Biochemist: The target is an AAA family ATPase from Clostridioides: MAKKFIAIWGSPNSGKTTLSIKIAREFSLNKENVLIIFCDYLCPVINTVLPYSKEHDKSIGNVLSSISLERETIFENLITIDKNKYIATLGYKQSENLYSYPEYSSERVVTFFNMLKKMDCFDYVIVDCSSYFLNDQLTTIALEMASDVIRTITPDPKSISYFDSSLHLLIDQAFDISKHRPVLSIVRESDAINDIEEVYNIKNEICYLEEVREQFLCGELFSELVSKRKKIYNNQIKNIVSLISNQELKEKNRFFRKGKN

The starting binder is a nanobody, numbered sequentially: EVQLVESGGGLVQPGRSLTLSCAASGFTFSDYPMGWYRQAPGKQRELVAAISSEETEYADSVKGRFTISRDNAKNSIYLQMNSLRPEDTALYYCAKSAIPLGKPRTSDLYLYWGQGTQVTVSS

Backbone model:
């Protein structure tokens, strides 16, 4: 069975896809098999994040709209990564849209996610959600079924407006907002972040790093970082991973706790 | 077509050793995890050992006694079985994974099987 089923959800352009990949990389460094599901059907990302893949007929659409949903159907549509043998991906391919496949029911999505949870070949399943969750069954069901939700918030007025309009819709007990882990994403040195961190109870940040943007533009998000500032970014990703891997908090045994008291 | 042909089974006395071989064809051998499974009469098929490009994995019951290896030049995997016990008696199957994941121990991956080779440990 999968150890964790994790949803990455947040405001538009908040770095959900980048974060999903960087978290998957951290699990892969521990020799754990990871599946990433890229939900976005309006902006399919497979060809962006894996531009050199030759897997032209593979799509999550073949899985969700299949006559019979079997583990073999899932395996036939996975795209693996040559330079990282621990990560598999599933998503819509470029040129697909909402008319590319027959409609599927919410029950199909529940069945699909339950199959993934029960399969022993993935230690982690990471769902890269869309921002239109009520109109995207994969996202809506992932928010209900995930053990942990990483909520990405950017320090800008549109991201604030998105959450002011959306968070009250998650009051339904099925979503269980207590499993959400808010993260302030794409943080630049010039950003005024104190108020947004207080309002949304945010304890974790991910800085803007030009090298990460360059990786995205060149289809290299699965690669190591090499710049001087990689240590800060990598530590921020490791902090987020610790929230969802049942590890203890990193701040215990710190000097300031012992010295002040 | 994927083909997996096991050999090297037989009747052996407790405490002795045996080496199983599996010749593989019909796919790019080095890309895929491979495994050895066994099925004793009246029992479910169980993983014995698995190997990928990244790591090996063993069932707890055989750790320290069995060693899996592969030879990519010969498209073959091997199982060296030392200190054999009567409970090791089973039909031993070679198996190929469906996808090239680095952690090879997962039973859900193995969709292609050989015919098996019998190992009997008896005095």

Structural biologist: Every structure and every gain, loss or tie here is computed, not measured.

Biochemist: Imagine lysine in place of Thr106 and asparagine in place of Asp108, in the binder's CDR3. Both originals touch target Asp120 and Cys121, and Asp108 forms a salt bridge with target Arg71. How would affinity compare?

Structural biologist: Predicted affinity is lower. Lys106 finds no steady partner, and Asn108 merely rests against Arg71. Losing the bridge may matter, though neither replacement is isolated.

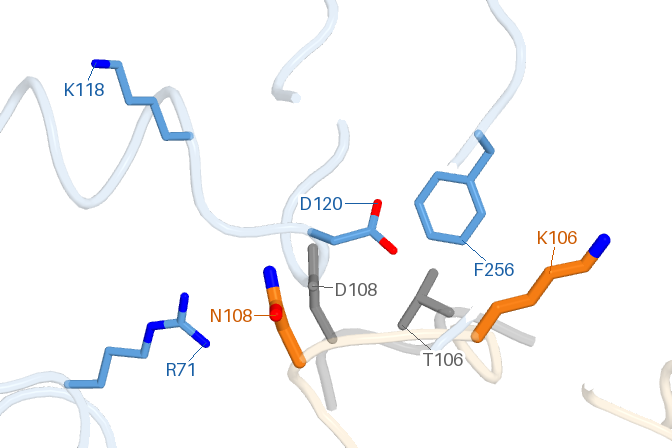
Lysine and asparagine (orange) in place of Thr106 and Asp108 (gray, overlaid on the new pose), near target Arg71 and Asp120 (blue). Each close-up shows one of several predicted models, with close polar atoms joined by dashes; a bond that most other predictions lack is treated as absent in the text.

Biochemist: Does tryptophan in place of Lys103 improve or worsen binding? This CDR3 lysine contacts target Asn33 and Tyr86 and pairs with Asp123.

Structural biologist: It is predicted to worsen it. Tryptophan keeps only Tyr86, suggesting that a ring cannot make up for the lost charge pair and backbone hydrogen bond.

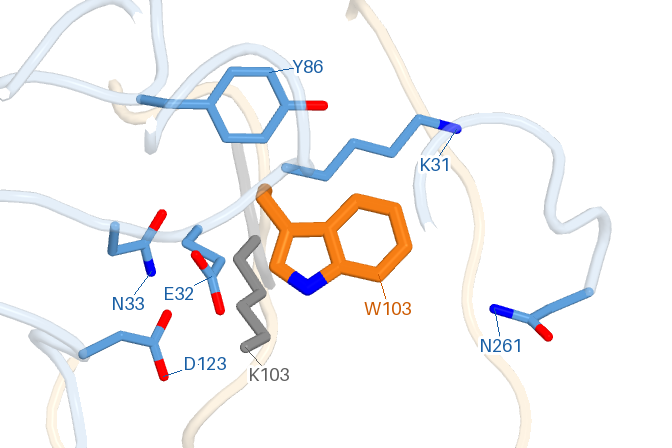
Tryptophan in place of Lys103, near target Asn33, Tyr86 and Asp123.

Biochemist: Which way do leucine in place of Asp108 and tyrosine in place of Leu109 push binding? The aspartate holds target Arg71 and Asp120; Leu109 touches target Cys121.

Structural biologist: Downward, in the model. Tyr109 hydrogen-bonds to Asp120's backbone, but Leu108 cannot supply the aspartate's salt bridge or hydrogen bonds, probably the greater loss.

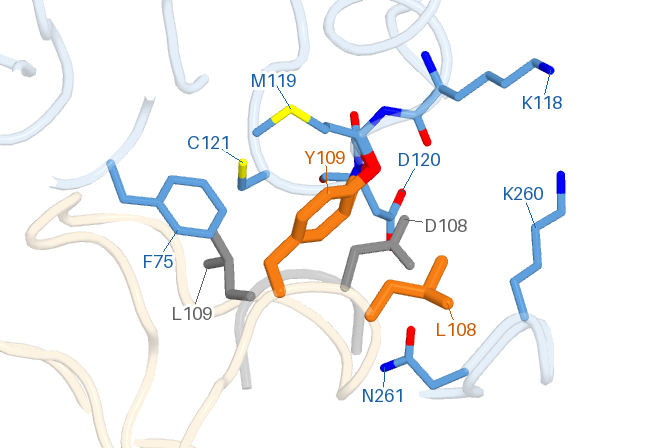
Leucine and tyrosine in place of Asp108 and Leu109, old binder overlaid on the new pose, near target Asp120 and Cys121.

Biochemist: Do leucine in place of Glu55, in CDR2, and phenylalanine in place of Leu109 damage the interface? Glu55 hydrogen-bonds to target Tyr86, while Leu109 meets Cys121.

Structural biologist: No, predicted binding benefits, making this the running best. Leu55 lies against target Lys31, and Phe109 reaches target Phe75 as well as Cys121. Either nonpolar contact could be responsible.

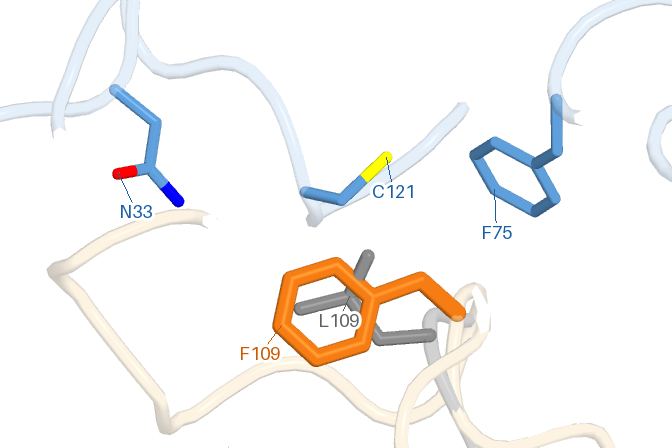
Phenylalanine in place of Leu109, near target Phe75 and Cys121.

Biochemist: Suppose CDR3 has tyrosine in place of Ala98, which touches target Phe75, and alanine in place of Leu101, which touches target Asn33, Tyr86 and Phe122. An upgrade?

Structural biologist: No, a large predicted downgrade. Tyr98 adds a hydrogen bond to target Glu76, but Ala101 scarcely reaches the surface. Lost leucine packing is a plausible cause.

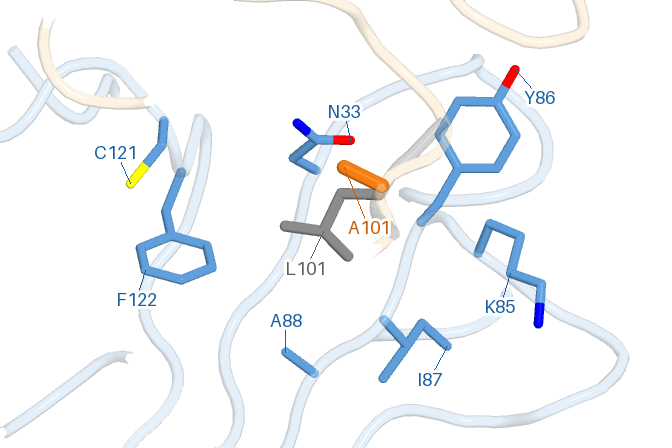
Alanine in place of Leu101, near target Asn33, Tyr86 and Phe122.

Biochemist: Imagine only glycine in place of Thr106, which rests on target Asp120 and Cys121. How would affinity compare?

Structural biologist: It is computed to be higher, so this becomes the running best. Gly106 only grazes Asp120, while binder Leu111 gains target Arg71. Perhaps dropping the side chain lets the loop settle better.

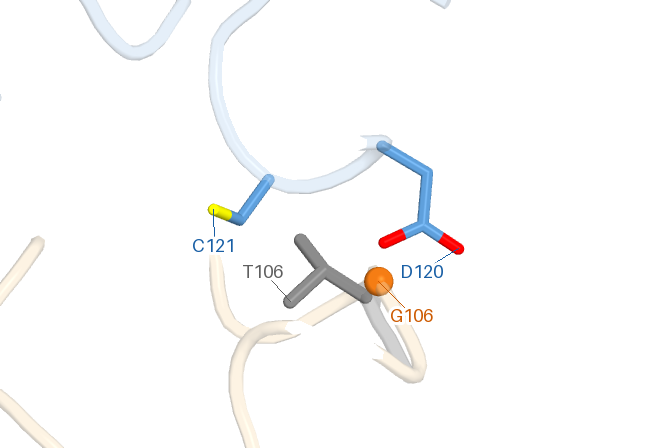
Glycine in place of Thr106, near target Asp120 and Cys121.

Biochemist: Do lysine in place of Arg105 and aspartate in place of Gly106 help or hurt? Both originals lightly brush target Asp120.

Structural biologist: They hurt predicted binding badly. Lys105 pairs with target Asp123, but binder Ser107 and Asp108 lose hydrogen bonds to Asp120. Another acid beside Asp120 may unsettle the loop.

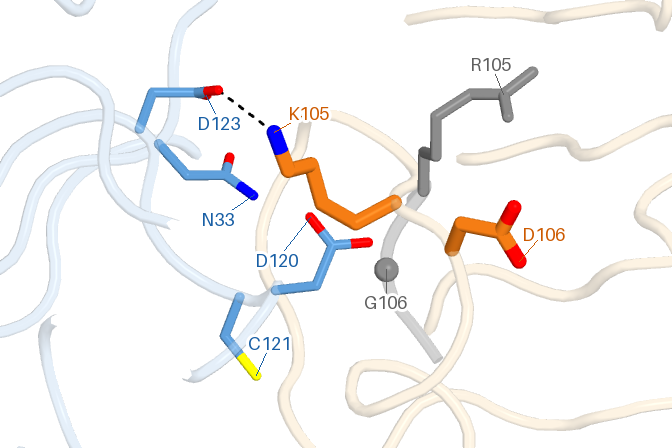
Lysine and aspartate in place of Arg105 and Gly106, near target Asp120 and Asp123.

Biochemist: Where does binding go with phenylalanine in place of Leu55, against target Lys31, and asparagine in place of Asp108, the partner of target Arg71 and Asp120?

Structural biologist: Sharply downward, by prediction. Phe55 adds target Tyr86, but Asn108 loses the Arg71 salt bridge and the Asp120 contacts. Each mutant lacking this aspartate fares worse, which implicates it, although it never changes alone.

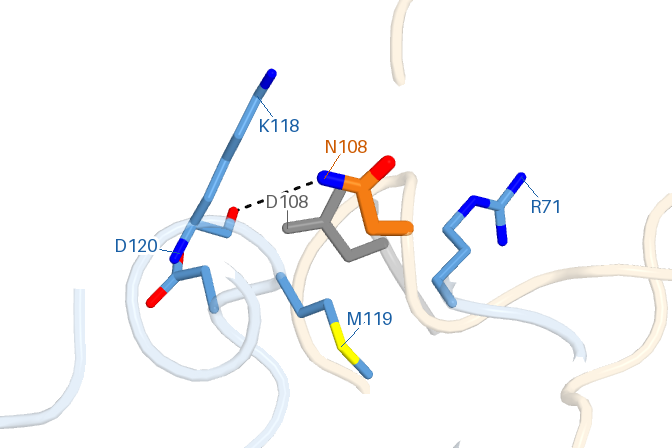
Asparagine in place of Asp108, near target Arg71 and Asp120.

Biochemist: Is there harm in glutamine in place of Pro100 and isoleucine in place of Leu101? The proline touches target Thr80; the leucine, target Asn33, Tyr86, Ile87 and Phe122.

Structural biologist: No, binding is expected to hold, and the running best stays. Gln100 makes only faint contact, but Ile101 retains Asn33 and Tyr86, perhaps preserving enough packing.

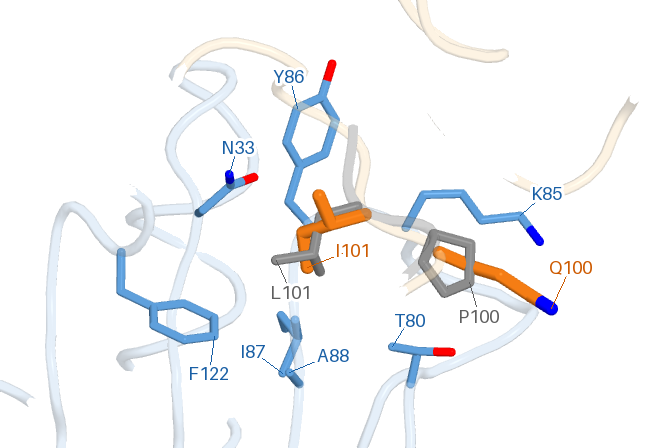
Glutamine and isoleucine in place of Pro100 and Leu101, near target Asn33, Thr80 and Tyr86.

Biochemist: Suppose we have aspartate in place of Ser53, which skims target Lys85 from CDR2, and leucine back in place of Phe109, on target Cys121. An upgrade?

Structural biologist: Yes, a predicted upgrade, and the new running best. Asp53 forms a salt bridge with Lys85 while Leu109 keeps Cys121. The charge pair may explain it, but the leucine could contribute.

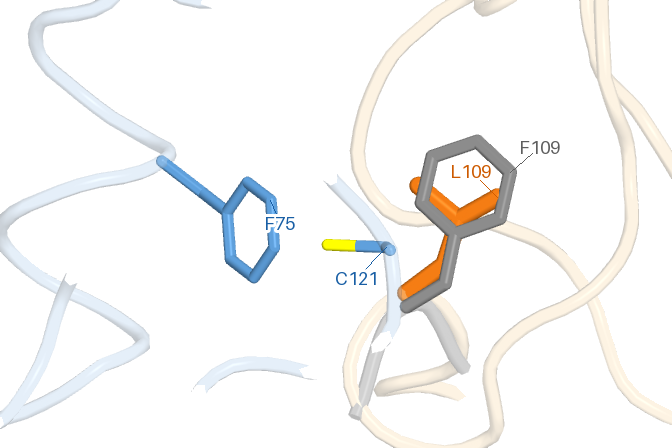
Leucine in place of Phe109, near target Phe75 and Cys121.

Biochemist: Picture arginine in place of Tyr110 and asparagine in place of Leu111, late in CDR3. The tyrosine grazes target Arg71; the leucine sits against target Glu72 and Phe75. How does affinity compare?

Structural biologist: It is predicted to be far lower. No reliable bound arrangement emerges, so the new contacts are unknown. Putting a polar side chain beside Phe75 may be part of the trouble.

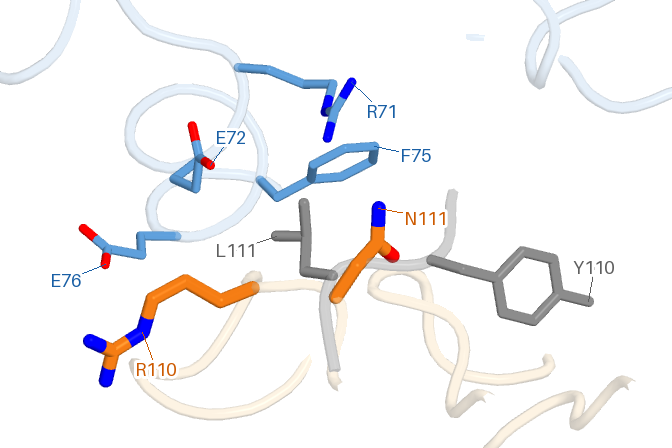
Arginine and asparagine in place of Tyr110 and Leu111, overlaid on the earlier pose, near target Arg71, Glu72 and Phe75.

Biochemist: Does serine in place of Gly106, which hardly meets target Asp120 and Cys121, improve or worsen binding?

Structural biologist: It worsens modelled binding. Serine hydrogen-bonds to both, yet binder Asp53 loses its bridge and binder Ile99 leaves target Thr80. Local gains seem to cost fit elsewhere.

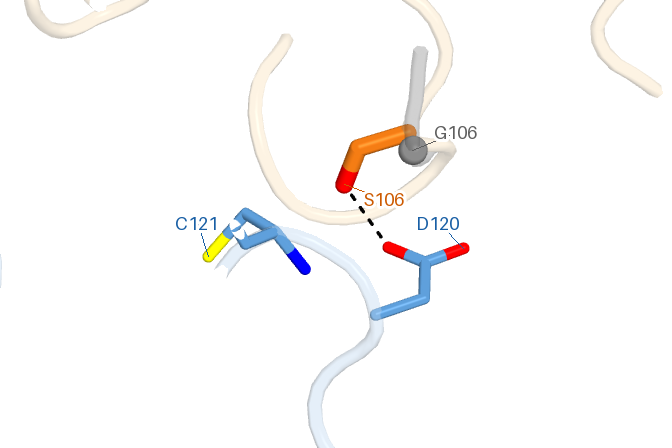
Serine in place of Gly106, near target Asp120 and Cys121.

Biochemist: Which way does binding move with proline in place of Arg105 and arginine in place of Gly106, both now skimming that same target pair?

Structural biologist: Downward, the prediction says. Pro105 meets Cys121 and Arg106 adds little, while binder Ala98 and Ile99 leave target Phe75. A less flexible loop may be to blame.

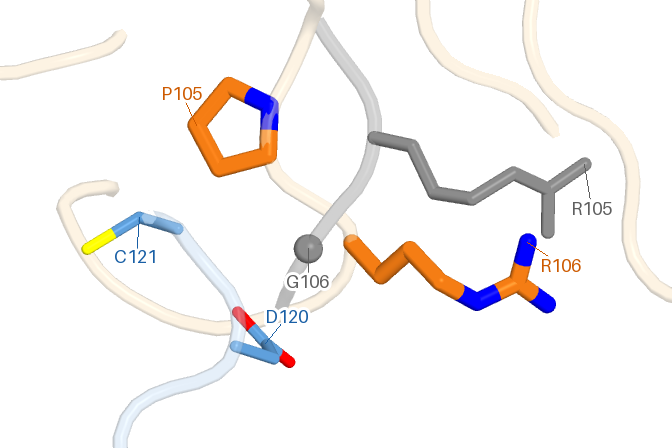
Proline and arginine in place of Arg105 and Gly106, near target Asp120 and Cys121.

Biochemist: Do isoleucine in place of Asp31, in CDR1, and glutamate in place of Ser107 damage anything? Asp31 brushes target Lys85; Ser107 hydrogen-bonds to target Asp120 through backbone and side chain.

Structural biologist: No, predicted binding holds, though neither replacement is kept. Ile31 has no steady partner, and Glu107 preserves the backbone bond, which may suffice.

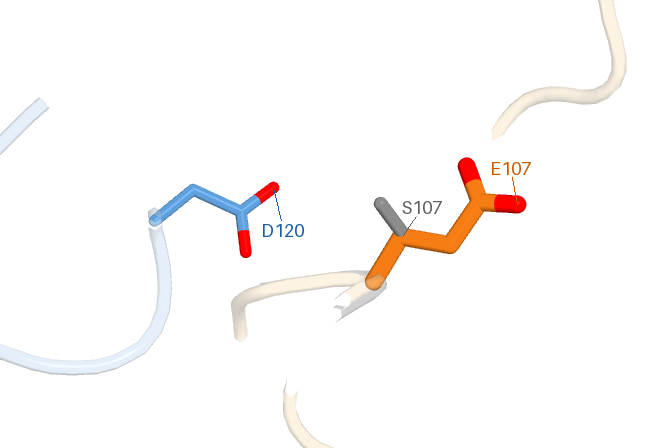
Glutamate in place of Ser107, near target Asp120.

Biochemist: Suppose CDR3 carries alanine in place of Ser97, which has no stable contact, and lysine in place of Arg105, which grazes target Asp120 and Cys121. Is that an upgrade?

Structural biologist: More of a wash, as computed, so the running best stands. Ala97 stays unengaged. Lys105 bridges to target Asp123 as binder Asp53 loses its bridge, possibly an even trade.

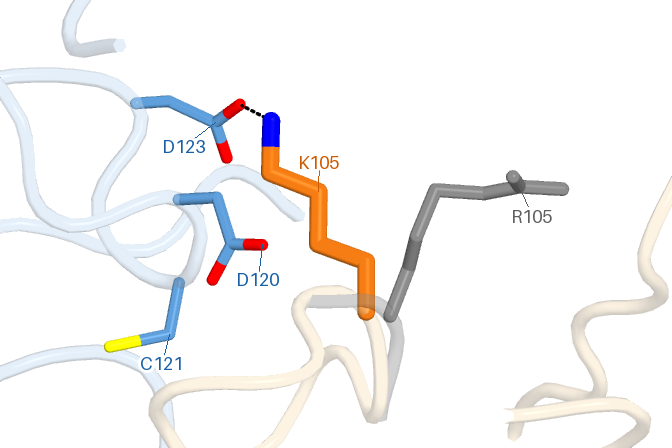
Lysine in place of Arg105, near target Asp120, Cys121 and Asp123.

Biochemist: Imagine glutamate in place of Ser107, bonded to target Asp120, with tryptophan in place of Leu109, on target Cys121. How would this mutant compare?

Structural biologist: Its expected affinity is lower. Trp109 adds target Phe75, but Glu107 brings its negative charge close to Asp120, and packing shifts elsewhere. Repulsion, bulk or both could be responsible.

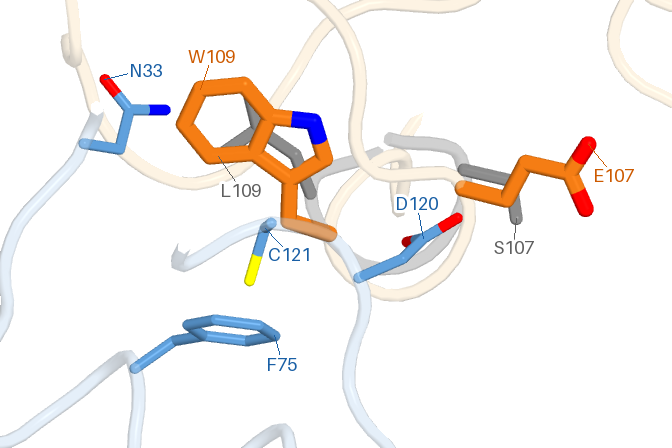
Glutamate and tryptophan in place of Ser107 and Leu109, near target Phe75, Asp120 and Cys121.

Biochemist: Which design is best overall?

Structural biologist: The one with aspartate in place of Ser53, leucine in place of Glu55 and glycine in place of Thr106, predicted to bind far better than the start: EVQLVESGGGLVQPGRSLTLSCAASGFTFSDYPMGWYRQAPGKQRELVAAISDELTEYADSVKGRFTISRDNAKNSIYLQMNSLRPEDTALYYCAKSAIPLGKPRGSDLYLYWGQGTQVTVSS

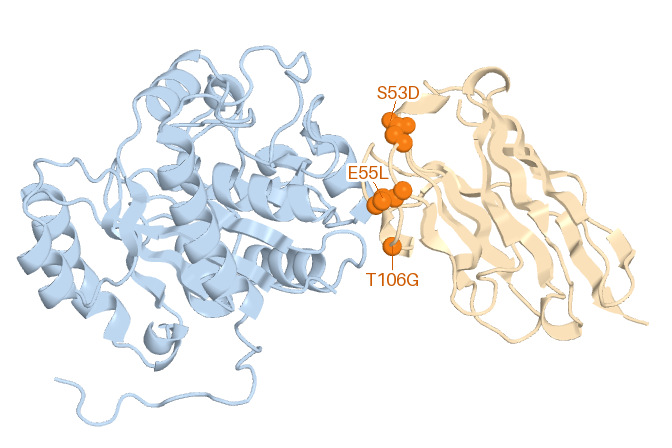
The final complex, target pale blue and binder pale orange, with side chains that differ from the start as orange spheres.

Biochemist: What does this target want from a binder?

Structural biologist: The predictions favor an interface carried mainly by CDR3. Its nonpolar side chains supply packing: Ile99 and Leu111 against target Phe75, leucine or isoleucine at 101 beside target Asn33, and Leu109 on target Cys121. Its charges complement the surface, with Lys103 facing target Asp123 and Asp108 pairing with target Arg71 while hydrogen-bonding to Asp120. Glycine is preferred at 106. In CDR2, they favor an acid at 53 for target Lys85 and leucine at 55 against target Lys31, though neither is isolated.

They argue against tryptophan at 103 and side chains at 106, even ones that add hydrogen bonds. Less directly, from paired replacements, they discourage neutralizing Asp108, shrinking Leu101, or putting strongly polar residues at 110 and 111.